Nanobody variants against an EfeO-type cupredoxin-like protein

The target was an EfeO-type cupredoxin-like domain-containing protein from Streptomycetaceae, possibly represented by just one domain. Its modelled binding site spanned strands and loops.

Target sequence: MRPPTRLTRAGGALLLAATLSACLSSYLGPAPSESSSAAPPSSPGPGPSSPTGSTAAGTVTIRNFLFQPANLTVGPGAVVTVTNADTVEHTLTAQDRSFDTGPITPGGTATFEAPTQPGAYSYLCTLHHFMRGILTVA

Starting nanobody (VHH): EVQLVESGGGLVQPGRSLTLSCAASGSTSSNYWMGWYRQAPGKQRELVAAIGDERIVYADSVKGRFTISRDNAKNSIYLQMNSLRPEDTALYYCARFDIFDFNNDYWGQGTQVTVSS

Modelled complex:
Amino acid sequence: MRPPTRLTRAGGALLLAATLSACLSSYLGPAPSESSSAAPPSSPGPGPSSPTGSTAAGTVTIRNFLFQPANLTVGPGAVVTVTNADTVEHTLTAQDRSFDTGPITPGGTATFEAPTQPGAYSYLCTLHHFMRGILTVA
Amino acid sequence: EVQLVESGGGLVQPGRSLTLSCAASGSTSSNYWMGWYRQAPGKQRELVAAIGDERIVYADSVKGRFTISRDNAKNSIYLQMNSLRPEDTALYYCARFDIFDFNNDYWGQGTQVTVSS
Repeated sequence: MRPPTRLTRAGGALLLAATLSACLSSYLGPAPSESSSAAPPSSPGPGPSSPTGSTAAGTVTIRNFLFQPANLTVGPGAVVTVTNADTVEHTLTAQDRSFDTGPITPGGTATFEAPTQPGAYSYLCTLHHFMRGILTVA
Repeated sequence: EVQLVESGGGLVQPGRSLTLSCAASGSTSSNYWMGWYRQAPGKQRELVAAIGDERIVYADSVKGRFTISRDNAKNSIYLQMNSLRPEDTALYYCARFDIFDFNNDYWGQGTQVTVSS
């Protein structure tokens, strides 16, 4: 029962939606630069299995009415990110309905959780049935 | 096995028209989409138009200029290309997608369309 802290909303009398997005983007700053390329392994931080995010194993990009890659393999329960790089709306919807992003607006991003049962899962765009791919859970 | 054979490509001047044809041979299951894709040198393949049962999709860049049609008796699709522009220059591929067999796409070898003055 921790209410979303009012300070995190920046909401109150805040009329500044634009301010929020700008602030969040620039907080990363000049991030840990890759200029010390010898450092990547020196930061053995999260290692191979981070928390829930460690199951984010794949990305599908929708471009020119195609899913890329058309065949993606992920682990059970992995979080898959779908980015719509087209100028029209698309979905990524399993034929057996076990996952479904719903409509993804142009330039938008959605996620879904892969099934936990290993196997091949065919999917398509419900708006454009010729667009299809396979998600393999191994 | 399905084979797709494109024809109708060629060299044309800007503003002219051209009709592409694609004949499919082999299995003729009734539940499939067919479409035209194109690829210019150094670019990724892109959709031009696709046709299913009664649904048609066009890429924004060709809407109003190109028309896709299907003749089920001949197992063929056509692409009428009007008001051609130099940027329509590409290798045009015919493709077929069976709604129930997700493992097989069928692609033709392509027919070259060159739009140049």

Numbering ran sequentially along each chain, without an antibody scheme. The site comprised target strand residues R63, L66, Q68, S122, Y123, L124 and R132, and loop residues R6, N64, F65, T87, Q95 and L127 to F130. All structures and outcomes were computed by structure prediction, not measured. Each variant was compared with the reference, the best design up to that point.

V to L at position 57, in the binder's CDR2, was predicted to impair binding. Valine had rested against target F65 and F130, whereas the leucine variant could not be placed reliably on the target. This suggested little room for a longer side chain.

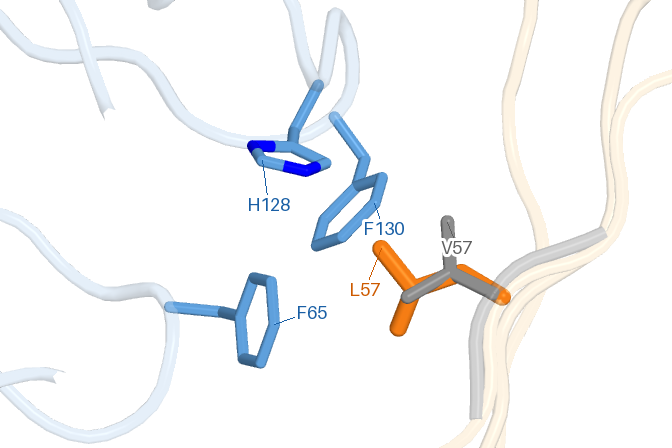
V to L at position 57 on the earlier pose, with the old side chain gray, the new one orange and target F65, H128 and F130 blue. The close-ups each come from a single predicted structure, whose polar contacts are dashed; the text counts only contacts that most of the models share.

A to W at position 50, also in CDR2, scored below the reference. The alanine had touched target F130, and tryptophan left the binding geometry uncertain. A bulky indole probably did not fit where a methyl group had sat.

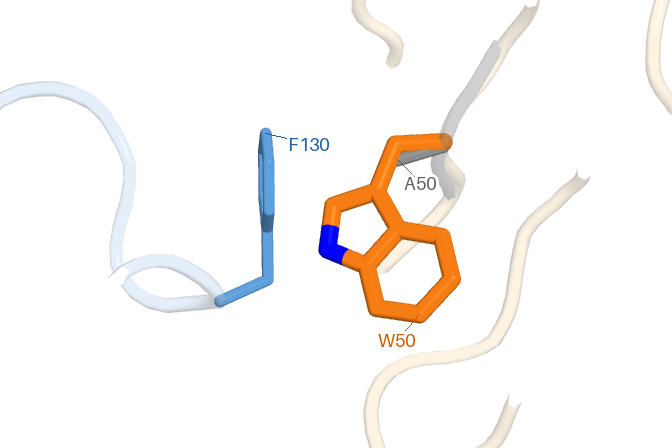
A to W at position 50 on the earlier pose, with target F130.

In CDR3, F to W at position 97 was predicted to improve binding. Both rings lay against target F130, and the broader indole may have suited that aromatic surface better. The binder shifted, separating its L47 from target F65 and its F102 from target S122 and R132. This variant became the reference.

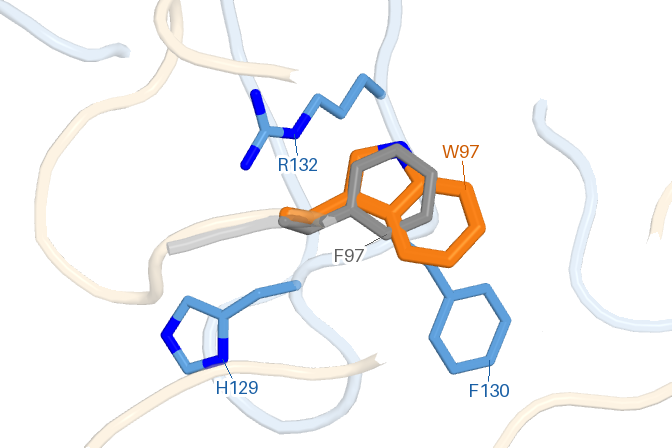
F to W at position 97, with target H129, F130 and R132.

D to E at position 105, in CDR3, was predicted to be neutral. Aspartate had only grazed target R132, while the longer glutamate formed a salt bridge with it, and binder L47 regained target F65. The cost of desolvating the charges may have offset these gains. Aspartate was retained.

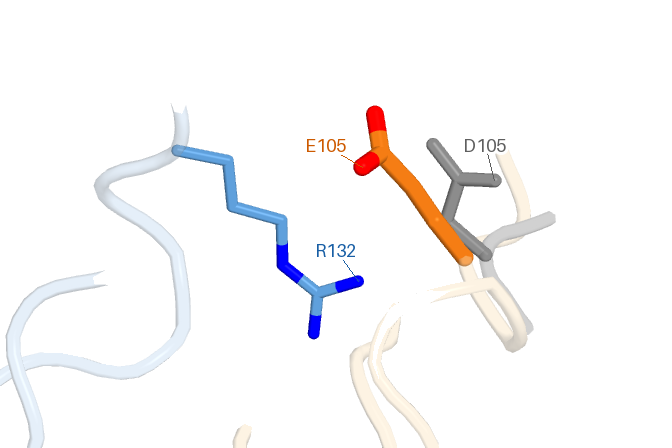
D to E at position 105, with target R132.

R to K at position 55 in CDR2, together with F to I at position 102 in CDR3, was predicted to strengthen binding. Arginine had no stable partner in the reference, but lysine hydrogen-bonded to the backbone of target L127. Phenylalanine had contacted only target L124, whereas isoleucine nestled among Q95, S122, Y123, L124 and R132 and bonded to R132 through its backbone. In the shifted pose, binder Y37 bonded to the backbone of target F65 and met L66, and binder Q44 bonded to target Q68. The branched side chain may have fitted the strands better than a flat ring, though neither mutation was tested alone. Both were carried forward.

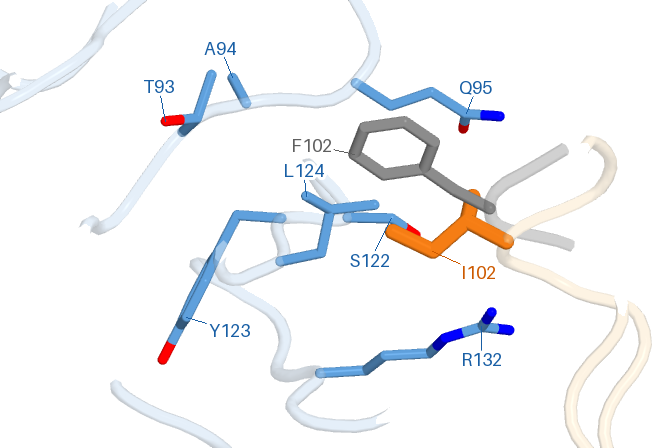
F to I at position 102, with target Q95, S122, Y123, L124 and R132.

I to W at position 99, in CDR3, was predicted to diminish binding. Isoleucine had brushed target H129 and R132. Tryptophan settled against H129, but binder K55 lost its bond to target L127 and binder I102 left target Y123, apparently a poor trade.

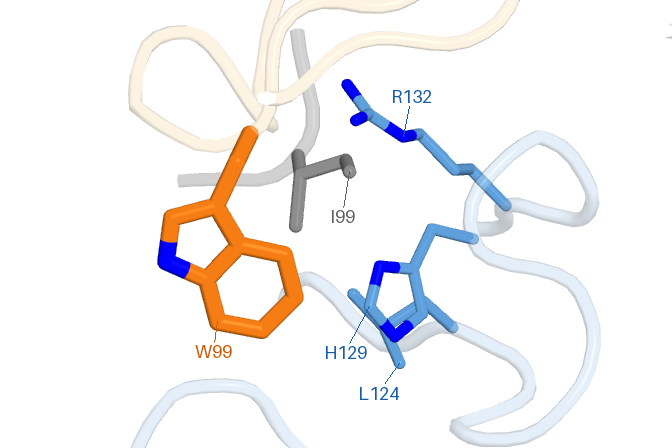
I to W at position 99, with target L124, H129 and R132.

A variant combining W to S at position 97 with D to Q at position 105 scored about level with the reference. Tryptophan had by now contacted both target F130 and R132, and serine kept only R132. Glutamine replaced the aspartate's glancing contact with R132 by a bond to the F130 backbone. Binder W33 gained target H129, while binder Q44 lost target Q68. Gains and losses seemed to cancel, and the pair was not kept.

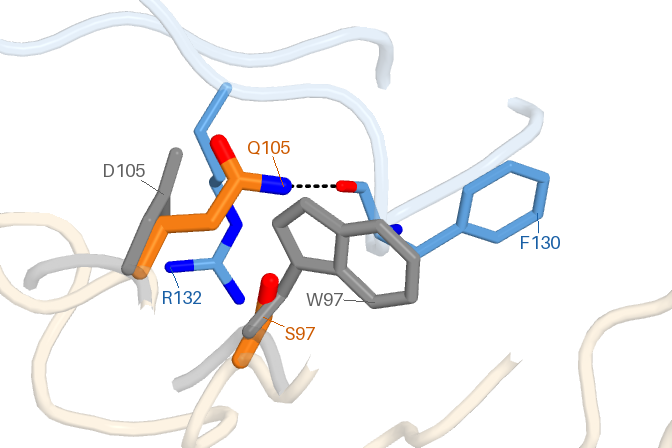
W to S at position 97 and D to Q at position 105, with target F130 and R132.

K to I at position 55 was predicted to leave binding essentially unchanged. The lysine's bond to the target L127 backbone gave way to hydrophobic contact with target F65, in a different pose. That bond therefore appeared replaceable, but lysine stayed.

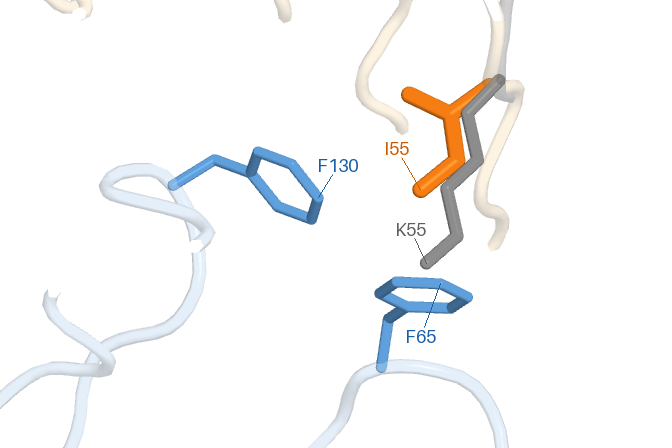
K to I at position 55, with target F65 and F130.

W to Q at position 97 was predicted to weaken binding. Glutamine still touched target F130 and bonded to its backbone, but no longer lay against R132. The binder's framework also loosened, with Y37 losing target F65 and L66, and E46 losing target N64. Position 97 seemed to influence how the whole nanobody sat.

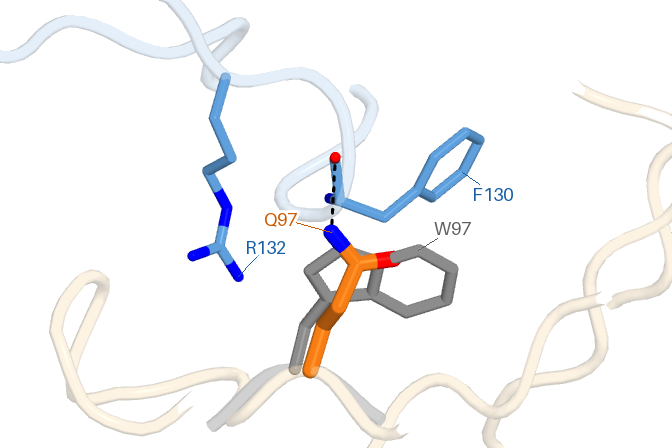
W to Q at position 97, with target F130 and R132.

In CDR2, G to N at position 52 was predicted to be deleterious. Neither residue engaged the target consistently, and binder W33 and I99 actually gained interactions with target H129. The contacts did not explain the result.

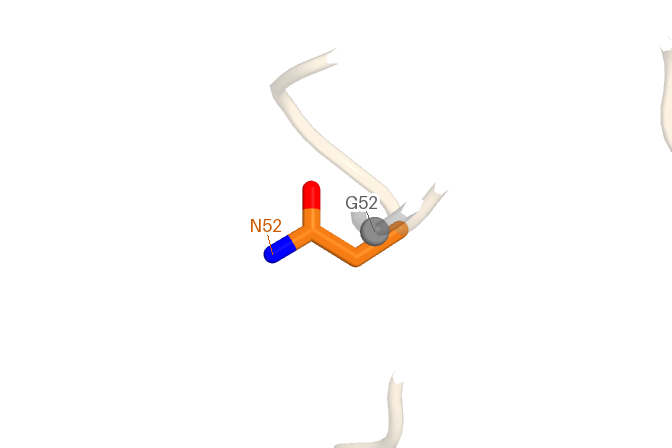
G to N at position 52, with no target residue near enough to draw.

W to Y at position 97 scored far below the reference. Tyrosine kept the contacts with target F130 and R132, yet the pose moved, parting binder Y37 from target F65 and L66 and binder Q44 from target Q68. An aromatic ring alone was apparently not enough to keep the framework seated.

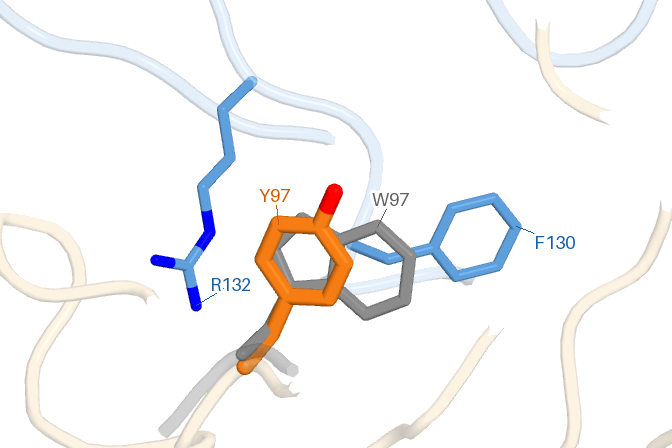
W to Y at position 97, with target F130 and R132.

D to Q at position 105, on its own, was predicted to impair binding. Like aspartate, glutamine only skimmed target R132, and the binder adopted a different pose. The bond to target F130 seen alongside binder S97 was absent, suggesting that this mutation's effect depended on position 97.

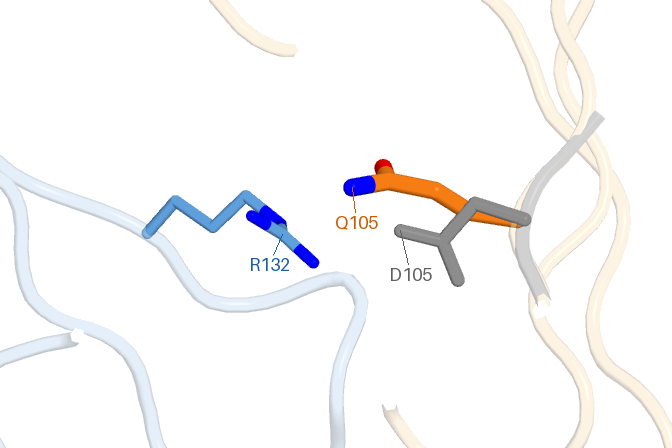
D to Q at position 105, with target R132.

W to S at position 97 with N to H at position 103, both in CDR3, was predicted to diminish binding sharply. Serine stayed against target R132 but exchanged packing with F130 for a bond to its backbone. Histidine gave up the asparagine's hydrogen bond to target S122 and scarcely reached R132. Binder Q44 switched from target Q68 to R63, binder W33 and R45 gained target H129 and N64 respectively, and binder I102 lost target Y123 and L124. A looser hold on the strands was a plausible cause, although the two mutations could not be separated.

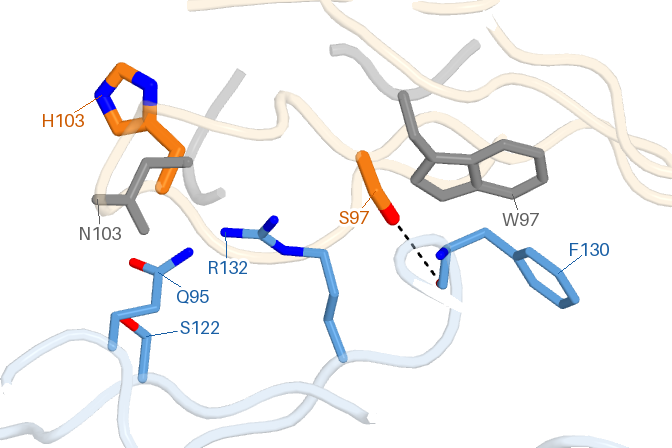
W to S at position 97 and N to H at position 103, with target Q95, S122, F130 and R132.

F to D at position 100, in CDR3, was predicted to boost binding. Neither side chain made lasting contact with the target. As the pose adjusted, the backbone of binder N104 gained a hydrogen bond to target R132, and binder Q44 lost target Q68. The benefit was probably indirect, perhaps through loop shape or a negative charge complementing R132. This variant became the reference.

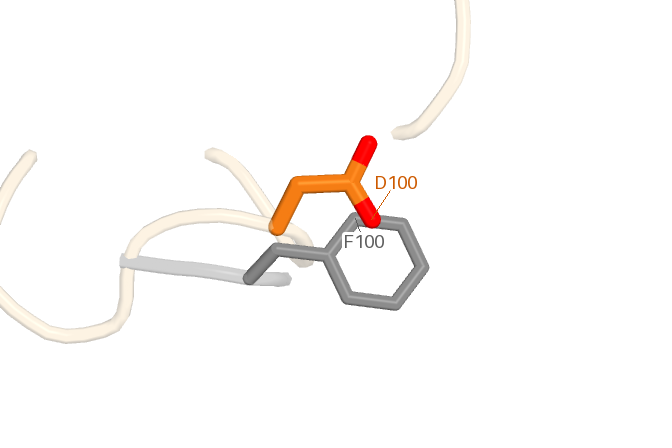
F to D at position 100, with no target residue near enough to draw.

V to F at position 57 was predicted to be strongly deleterious. The ring kept target F130 but met H128 in place of F65. Hydrogen bonds from binder K55, D60 and D101 to target L127, T87 and R132, respectively, disappeared. As with leucine, the space seemed too tight for extra bulk.

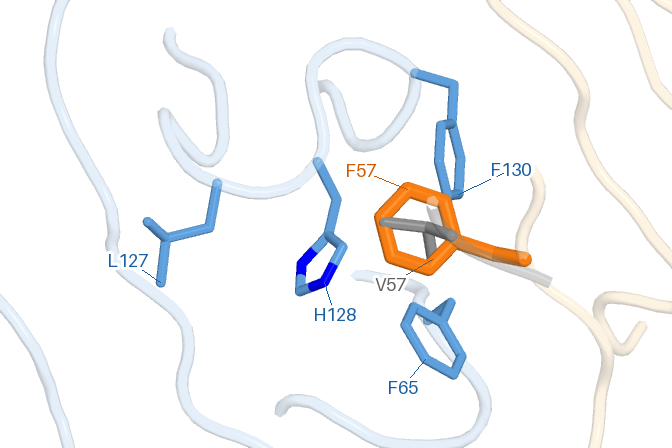
V to F at position 57, with target F65, L127, H128 and F130.

Y to L at position 106, in CDR3, scored far below the reference. Tyrosine had made only marginal contact with target R6, and leucine had no regular partner. Binder D105 gained a salt bridge to target R132, but binder D101 lost its bond to that arginine and binder I102 left target S122 and Y123. The tyrosine may have supported the loop's conformation.

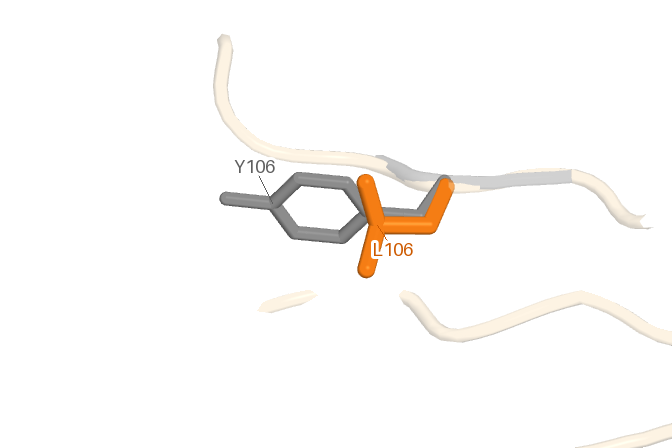
Y to L at position 106, with no target residue near enough to draw.

D to Y at position 101, in CDR3, was predicted to weaken binding greatly. The aspartate's backbone had bonded to target R132, whereas tyrosine held no persistent contact, and binder I102 came away from target S122, Y123 and L124. Because the lost bond came from the backbone, the aspartate side chain probably helped by shaping the loop.

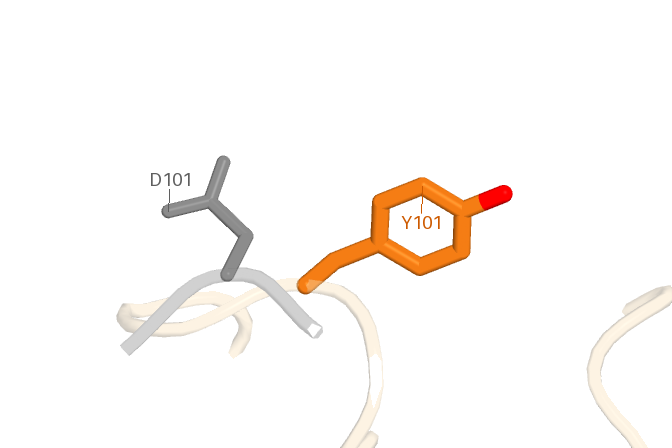
D to Y at position 101, with no target residue near enough to draw.

The best design carried R to K at position 55, F to W at position 97, F to D at position 100 and F to I at position 102. It scored far above the starting nanobody, and its interface was modelled with confidence.

Final sequence: EVQLVESGGGLVQPGRSLTLSCAASGSTSSNYWMGWYRQAPGKQRELVAAIGDEKIVYADSVKGRFTISRDNAKNSIYLQMNSLRPEDTALYYCARWDIDDINNDYWGQGTQVTVSS

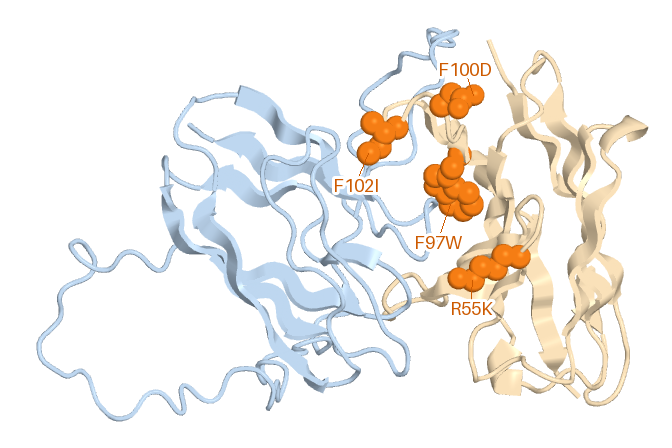
The final complex, with the target pale blue, the binder pale orange and the side chains that differ from the start as orange spheres.

Overall, the predictions favored a binder that covered two target patches. Around target F65 and F130, they favored tryptophan at binder position 97 and small hydrophobic residues at 50 and 57, alongside binder W33 and L47. Framework residues Y37, R45 and E46 extended this surface over target N64 to L66, while binder position 55 accepted lysine or isoleucine. At target S122 to L124 and R132, the preferred design placed the branched, hydrophobic I102, a hydrogen-bonding N103 and a CDR3 backbone that bonded to the arginine. Aspartates at binder positions 100 and 101, tyrosine at 106 and glycine at 52 were favored despite little direct side-chain contact. The predictions disfavored added bulk at 50, 57 or 99, tyrosine or glutamine at 97, and new local contacts that came at the expense of the framework's seating or the fit of I102 against the strands.